Student: Our target is a nuclear transport factor 2 family protein from Bacillota: MTAIEKYVEAMENKDYAGLANLFSPDGIINDYCTNSAAQNEYHIYGREAINMFFRNKFGFRKYSILDGEVVNSTQAEFIANFGGYNIMAIATVREVTEDGLIKRLTVRPK

The starting design is a 63-residue minibinder: SVEEAKEEFRELHEIIMKNQDKIDKSLVYQAIEMFKEVRKMESLDEIEEAIQMSKDVLKKVFN

Here is the predicted structure of the unmutated complex.
């Protein structure tokens, strides 16, 4: 499975620990697909912070994805649902390590 | 009780903030985001999960 396929699968399962382990220890998420007028982007540095980022989202922010679809080797589209608020989103794997871990991933509104 | 759990969470959060110079900055940001959500919680189970997450952050400082 490609990194983006693993990402979508883990997102569908709300598997925040599995999601974090897809990233290198120094992995980065740039998330421009927020449900906050006061915070329109998040930049998350490091596997541990990524773990907590998704744990916060799935556990406390009622975040889930709908209709996830891998559209090419590095990109997937999905509906980001924030407890009733929907944003059409594209996730892009920007860089992978030599051993196949995600070094940087971005999420943008479609 | 929900009130007692929220007080325990606030105490842990204060310890995190007092020790933020010893904690990865990105983790501190995530702890702050969690704090914003805990104020709105009415579920004991959710608050206890937030307590455990705070303890996990602190283990990395004091372990």
């Amino acid at each position: 499975m490609t990194a983006i396929e693993k990402y979508v699968e883990a997102m569908e399962n709300k598997d925040y620990a599995g999601l974090a382990n897809l990233f290198s220890p120094d992995g980065i998420i740039n998330d421009y697909c927020t449900n906050s007028a006061a915070q329109n982007e998040y930049h998350i540095y490091g596997r541990e912070a990524i773990n907590m980022f998704f744990r916060n989202k799935f556990g406390f922010r009622k975040y889930s994805i709908l209709d996830g679809e891998v559209v090419n080797s590095t990109q997937a589209e999905f509906i980001a649902n924030f407890g009733g608020y929907n944003i059409m989103a594209i996730a892009t794997v920007r860089e992978v390590t030599e051993d196949g871990l995600i070094k940087r991933l971005t999420v943008r509104p479609k | 009780s929900v009130e007692e759990a929220k007080e325990e969470f606030r105490e842990l959060h204060e310890i995190i903030m007092k020790n933020q110079d010893k904690i990865d900055k990105s983790l501190v940001y995530q702890a702050i985001e969690m704090f914003k959500e805990v104020r709105k919680m009415e579920s004991l189970d959710e608050i206890e999960e937030a307590i455990q997450m705070s303890k996990d952050v602190l283990k990395k400082v004091f372990n």

How does it sit on the target?

Tutor: All the structures and binding changes here are computed from modelled interfaces rather than measured. The binder uses its second and third helices. Its Leu27, Gln30, Met34, Met53 and Val57 gather around target Met52, while its Met34, Met41, Glu49 and Met53 meet target Phe60. Binder Ser26 and Glu33 hydrogen-bond to a target strand, and salt bridges reach target Glu48, Arg55 and Arg61.

Student: Take that binder as the working design. Would a version with Ser26→Asp, Gln30→Glu, Glu33→Asp and Ser54→Asn be preferred?

Tutor: No, the working design is predicted to bind better. Binder Ser26 hydrogen-bonds to the backbone of target Tyr45, Gln30 to target Asn56 and Glu33 to target Tyr42, while binder Ser54 has no lasting contact. The variant cannot be placed reliably. Its added charges may be costly to bury, but no single mutation can be blamed.

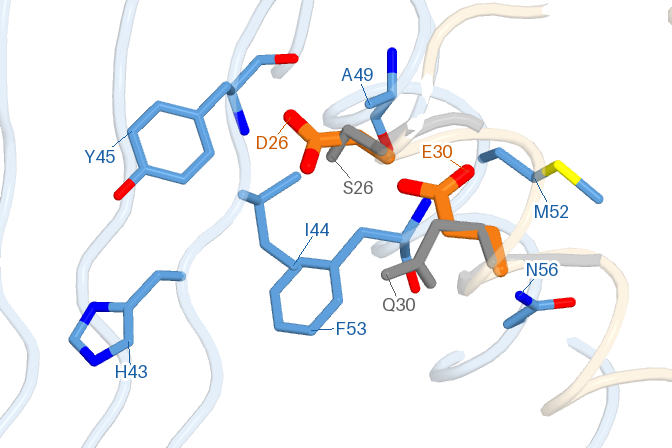
Gln30→Glu and Ser26→Asp are overlaid on the earlier pose near target Tyr45, Met52 and Asn56, with old side chains gray, new ones orange and target residues blue. In every panel, a dashed line is a polar contact in that particular model; some don't hold up in repeat predictions, and the text doesn't count them.

Student: Is the Met53→Asp design a stronger binder?

Tutor: No, it is predicted to be weaker. This third-helix methionine lies against target Met52, Arg55 and Phe60. The new pose is uncertain, but a short, charged aspartate is probably a poor substitute on that largely nonpolar surface.

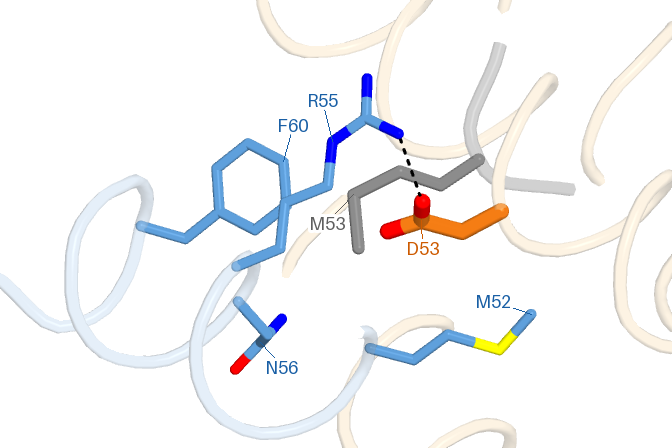
Met53→Asp is shown with target Met52, Arg55, Asn56 and Phe60.

Student: Is Glu33→Tyr enhancing, neutral or detrimental for affinity?

Tutor: Detrimental, by prediction. The glutamate hydrogen-bonds to target Tyr42 and pairs with target Arg61. Tyrosine is bulkier and cannot form that salt bridge, which may explain the loss, although its placement is unresolved.

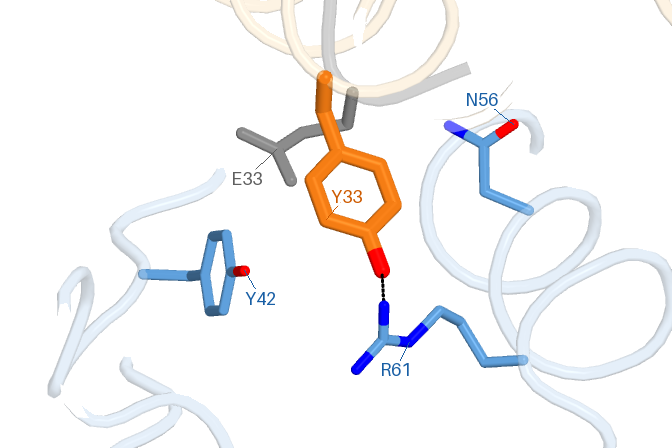
Glu33→Tyr is shown with target Tyr42, Asn56 and Arg61.

Student: True or false: combining Asp24→Pro, Glu49→Ala, Ala50→Ile and Lys60→Arg would favor binding.

Tutor: False; it is expected to disfavor binding. Binder Glu49 and Lys60 form salt bridges with target Arg55 and Glu48, respectively, while binder Asp24 and Ala50 only graze target Tyr45 and Phe60. With four mutations and no dependable pose, the cause stays open.

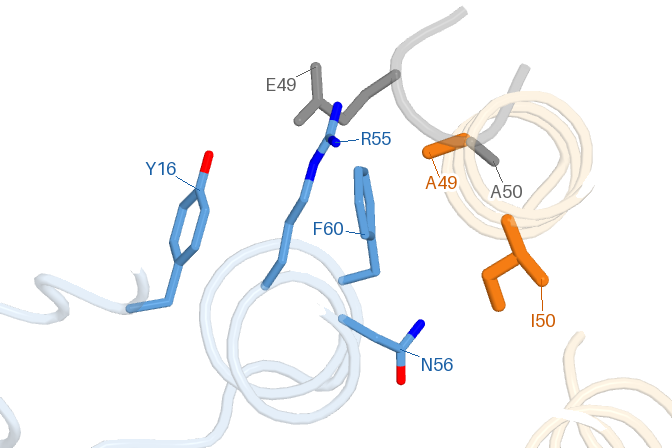
Glu49→Ala and Ala50→Ile are shown near target Arg55, Asn56 and Phe60.

Student: Would a design with Phe9→His, Asp24→Asn, Ser54→Asn and Lys60→Leu be preferred?

Tutor: Yes, it is predicted to bind better, and all four mutations enter the working design. Binder Leu60 gives up lysine's salt bridge but rests against target Glu48 and Met52, possibly extending the nonpolar contact. Binder Asn24, in a loop, brushes the target strand, while His9 and Asn54 make no persistent contact. Binder Ser26 also shifts its hydrogen bond from the backbone of target Tyr45 to that of His43. The credit belongs to the group.

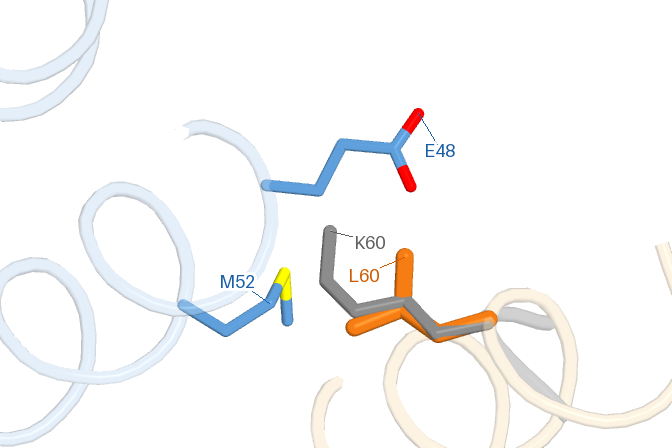
Lys60→Leu is shown by target Glu48 and Met52, with the old binder overlaid on the new pose.

Student: Does Leu27→Phe make a stronger binder?

Tutor: No, a weaker one in the model. This second-helix leucine nestles among target Ala49, Met52 and Phe53. A rigid ring may fit there less well, though there is no trustworthy pose to confirm it.

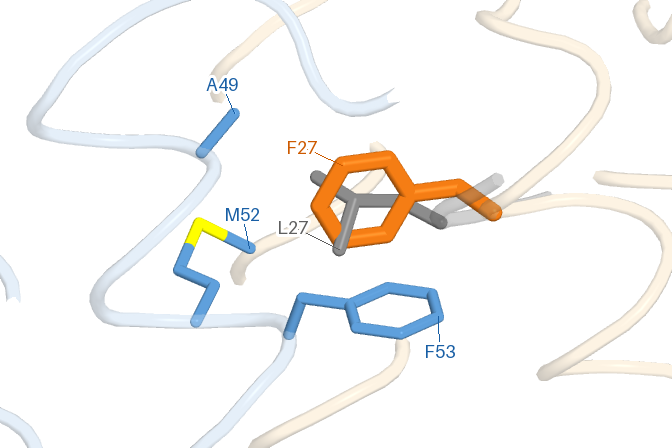
Leu27→Phe is shown with target Ala49, Met52 and Phe53.

Student: How would you classify Gln30→Leu?

Tutor: As enhancing predicted affinity, so it joins the working design. The glutamine hydrogen-bonds to target Asn56 and the backbone of target Phe53. Leucine gives up those bonds and lies against target Met52 and Asn56, while binder Ser26 regains its bond to target Tyr45. Burying a nonpolar side chain beside methionine may be worth more than the amide's bonds.

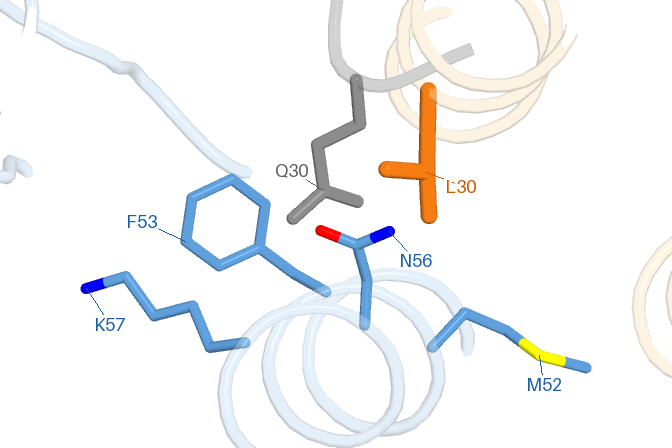
Gln30→Leu is shown with target Met52, Phe53, Asn56 and Lys57.

Student: True or false: Arg39→Pro would favor binding.

Tutor: False; modelled binding worsens. Neither residue keeps in contact with the target, yet binder Ser26 loses its bond to the backbone of target Tyr45. Proline lacks the backbone hydrogen that helices use for bonding, so it may disturb the second helix and act indirectly.

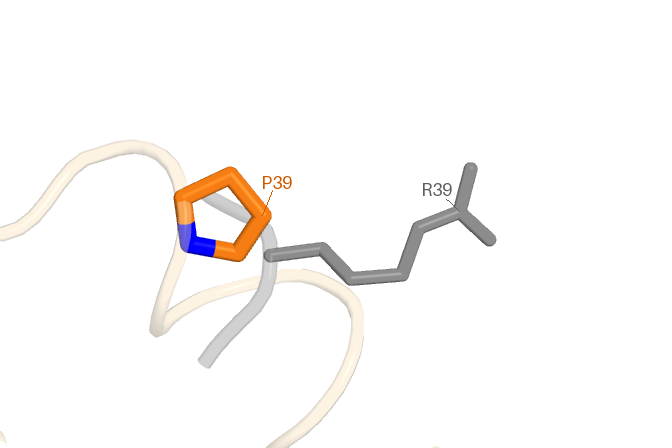
Arg39→Pro is shown with no target residue near enough to draw.

Student: Would Ser26→Thr, Glu49→Arg, Met53→Ile and Asp56→Tyr together be preferred?

Tutor: No, the working design is predicted to bind far better. The set removes both acids that pair with target Arg55 and puts a positive charge nearby. It also alters the serine at the target strand and the methionine beside target Phe60. Any of these could matter, and no clear pose emerges.

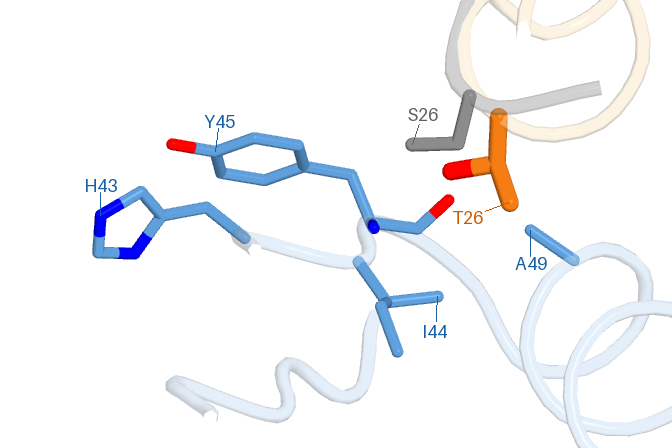
Ser26→Thr is overlaid on the earlier pose near target His43, Ile44, Tyr45 and Ala49.

Student: Is the Leu30→Glu design stronger?

Tutor: No, it is predicted to be far weaker. Leucine contacts target Met52 and Asn56, whereas glutamate's position is uncertain. Leucine outperforms both glutamine and glutamate here, suggesting that this site favors a nonpolar side chain.

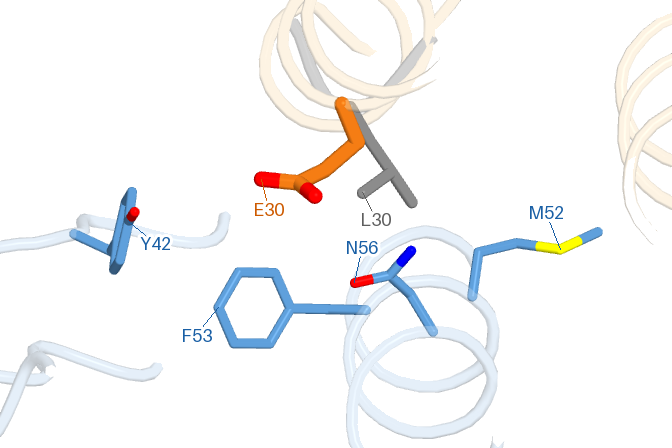
Leu30→Glu is overlaid on the earlier pose near target Tyr42, Met52, Phe53 and Asn56.

Student: Is Met41→Gly enhancing, neutral or detrimental?

Tutor: Neutral, with about the same computed binding, so the working design keeps methionine. Glycine removes this loop residue's contact with target Phe60, and hydrogen bonds along the target strand rearrange. That particular contact with the ring seems dispensable.

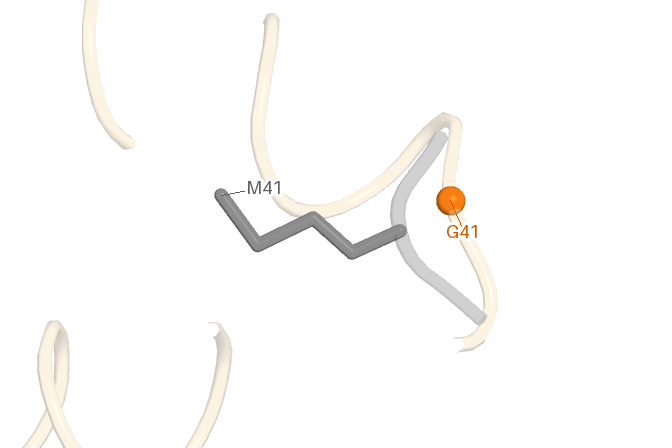
Met41→Gly is shown with the old binder overlaid on the new pose and no target residue within drawing range.

Student: True or false: Glu49→Ala alone would favor binding.

Tutor: True, by a large predicted margin, and it is carried forward. Binder Ala49 loses the salt bridge to target Arg55 but still touches target Phe60. Meanwhile binder Leu30 reaches target Ile44, and binder Glu33 gains packing and a hydrogen bond with target Tyr42. A small, helix-friendly residue may let the binder settle better. The same mutation was in an earlier losing set, so a group's result need not describe each member.

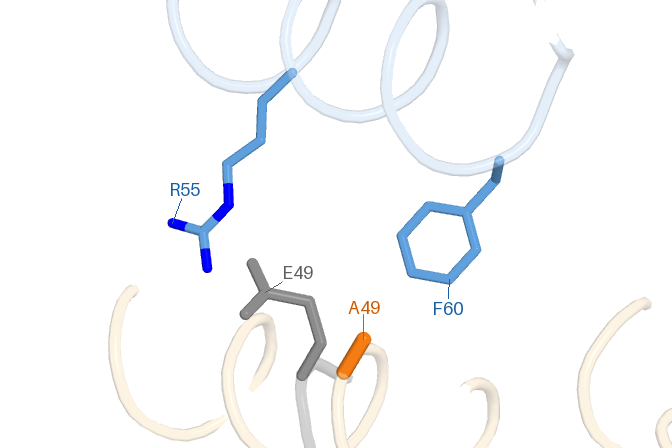
Glu49→Ala is shown with target Arg55 and Phe60.

Student: Would Glu33→Asp be preferred over this working design?

Tutor: No, the working design is expected to bind far better. Aspartate keeps the hydrogen bond to target Tyr42 but loses the packing against it and the salt bridge to target Arg61. Together with the tyrosine result, this suggests that the position needs both charge and reach.

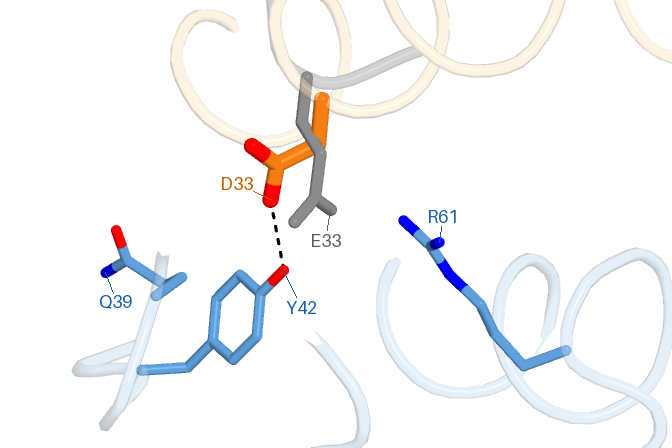
Glu33→Asp is shown with target Gln39, Tyr42 and Arg61.

Student: Does Leu27→Phe give a stronger binder in this background?

Tutor: No, a far weaker one by prediction. The ring keeps leucine's contacts with target Ala49 and Met52 but trades target Glu48 for Ile44. Binder Asn24 and Ser26 both move their hydrogen bonds from the backbone of target Tyr45 to that of His43. The extra bulk may nudge the binder along the strand.

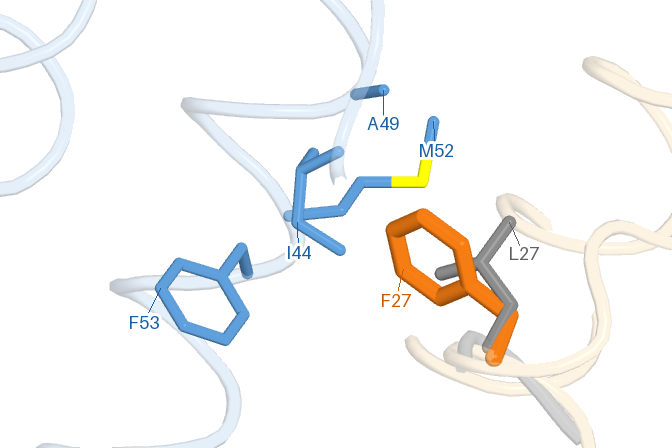
Leu27→Phe is shown by target Ile44, Ala49, Met52 and Phe53, with the old binder overlaid on the new pose.

Student: How would you classify Tyr29→His?

Tutor: As strongly detrimental to modelled affinity. This second-helix tyrosine hydrogen-bonds to target Gln39 and leans on both it and target Tyr42. Histidine sustains none of those contacts, probably because it is too short.

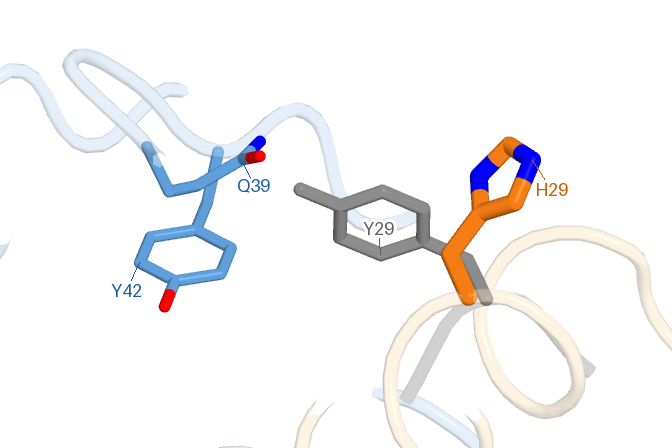
Tyr29→His is shown with target Gln39 and Tyr42.

Student: True or false: Glu37→Arg would favor binding.

Tutor: False; it is predicted to weaken binding. A salt bridge with target Arg61 gives way to two positive charges close together, and binder Glu33 loses its own bridge to that arginine. Repulsion is the likely cause.

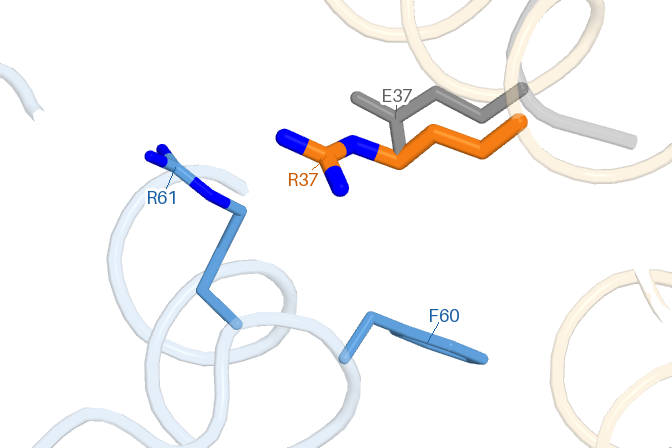
Glu37→Arg is shown with target Phe60 and Arg61.

Student: Would a design with Ser26→Leu, Glu46→Asp, Ala50→Tyr and Met53→Tyr be preferred?

Tutor: No, the working design binds far better in the prediction. Its Glu46 and Ala50 touch target Phe60, its Met53 meets target Met52 and Asn56, and its Ser26 bonds to the target strand. Two tyrosines could crowd the interface, and leucine lacks serine's hydroxyl, but with mixed mutations and no credible pose these remain guesses.

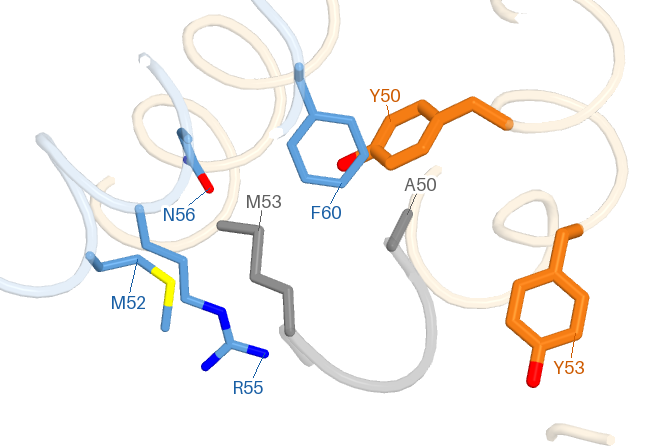
Met53→Tyr and Ala50→Tyr are overlaid on the earlier pose near target Met52, Arg55, Asn56 and Phe60.

Student: Which design is best overall?

Tutor: The one carrying Phe9→His, Asp24→Asn, Gln30→Leu, Glu49→Ala, Ser54→Asn and Lys60→Leu: SVEEAKEEHRELHEIIMKNQDKINKSLVYLAIEMFKEVRKMESLDEIEAAIQMNKDVLKLVFN

It is predicted to bind far better than the start, and its interface is modelled with confidence.

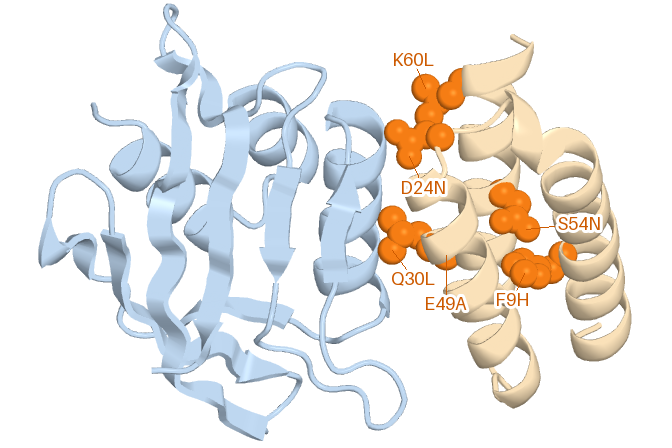
The final complex has the target in pale blue and the binder in pale orange, with side chains that differ from the start as orange spheres.

Student: So what does this target want from a binder?

Tutor: The predictions favor medium-sized nonpolar side chains around target Met52, supplied by binder Leu27, Leu30 and Met53. Beside target Phe60, they favor alanine over glutamate at binder position 49, even at the cost of a salt bridge. Binder Met34 and Ala50 also help cover that ring.

The favored polar contacts seem to depend on reach and charge: binder Tyr29 to target Gln39, binder Glu33 to target Tyr42 and Arg61, and binder Glu37 to the same arginine. Binder Asn24 and Ser26 hold the backbone of target Tyr45, and binder Asp56 pairs with target Arg55, though no single mutation tests those three.

In the binder, the predictions argue against acids at 30 or 53, phenylalanine at 27, histidine at 29, aspartate or tyrosine at 33, a positive charge at 37 and proline at 39.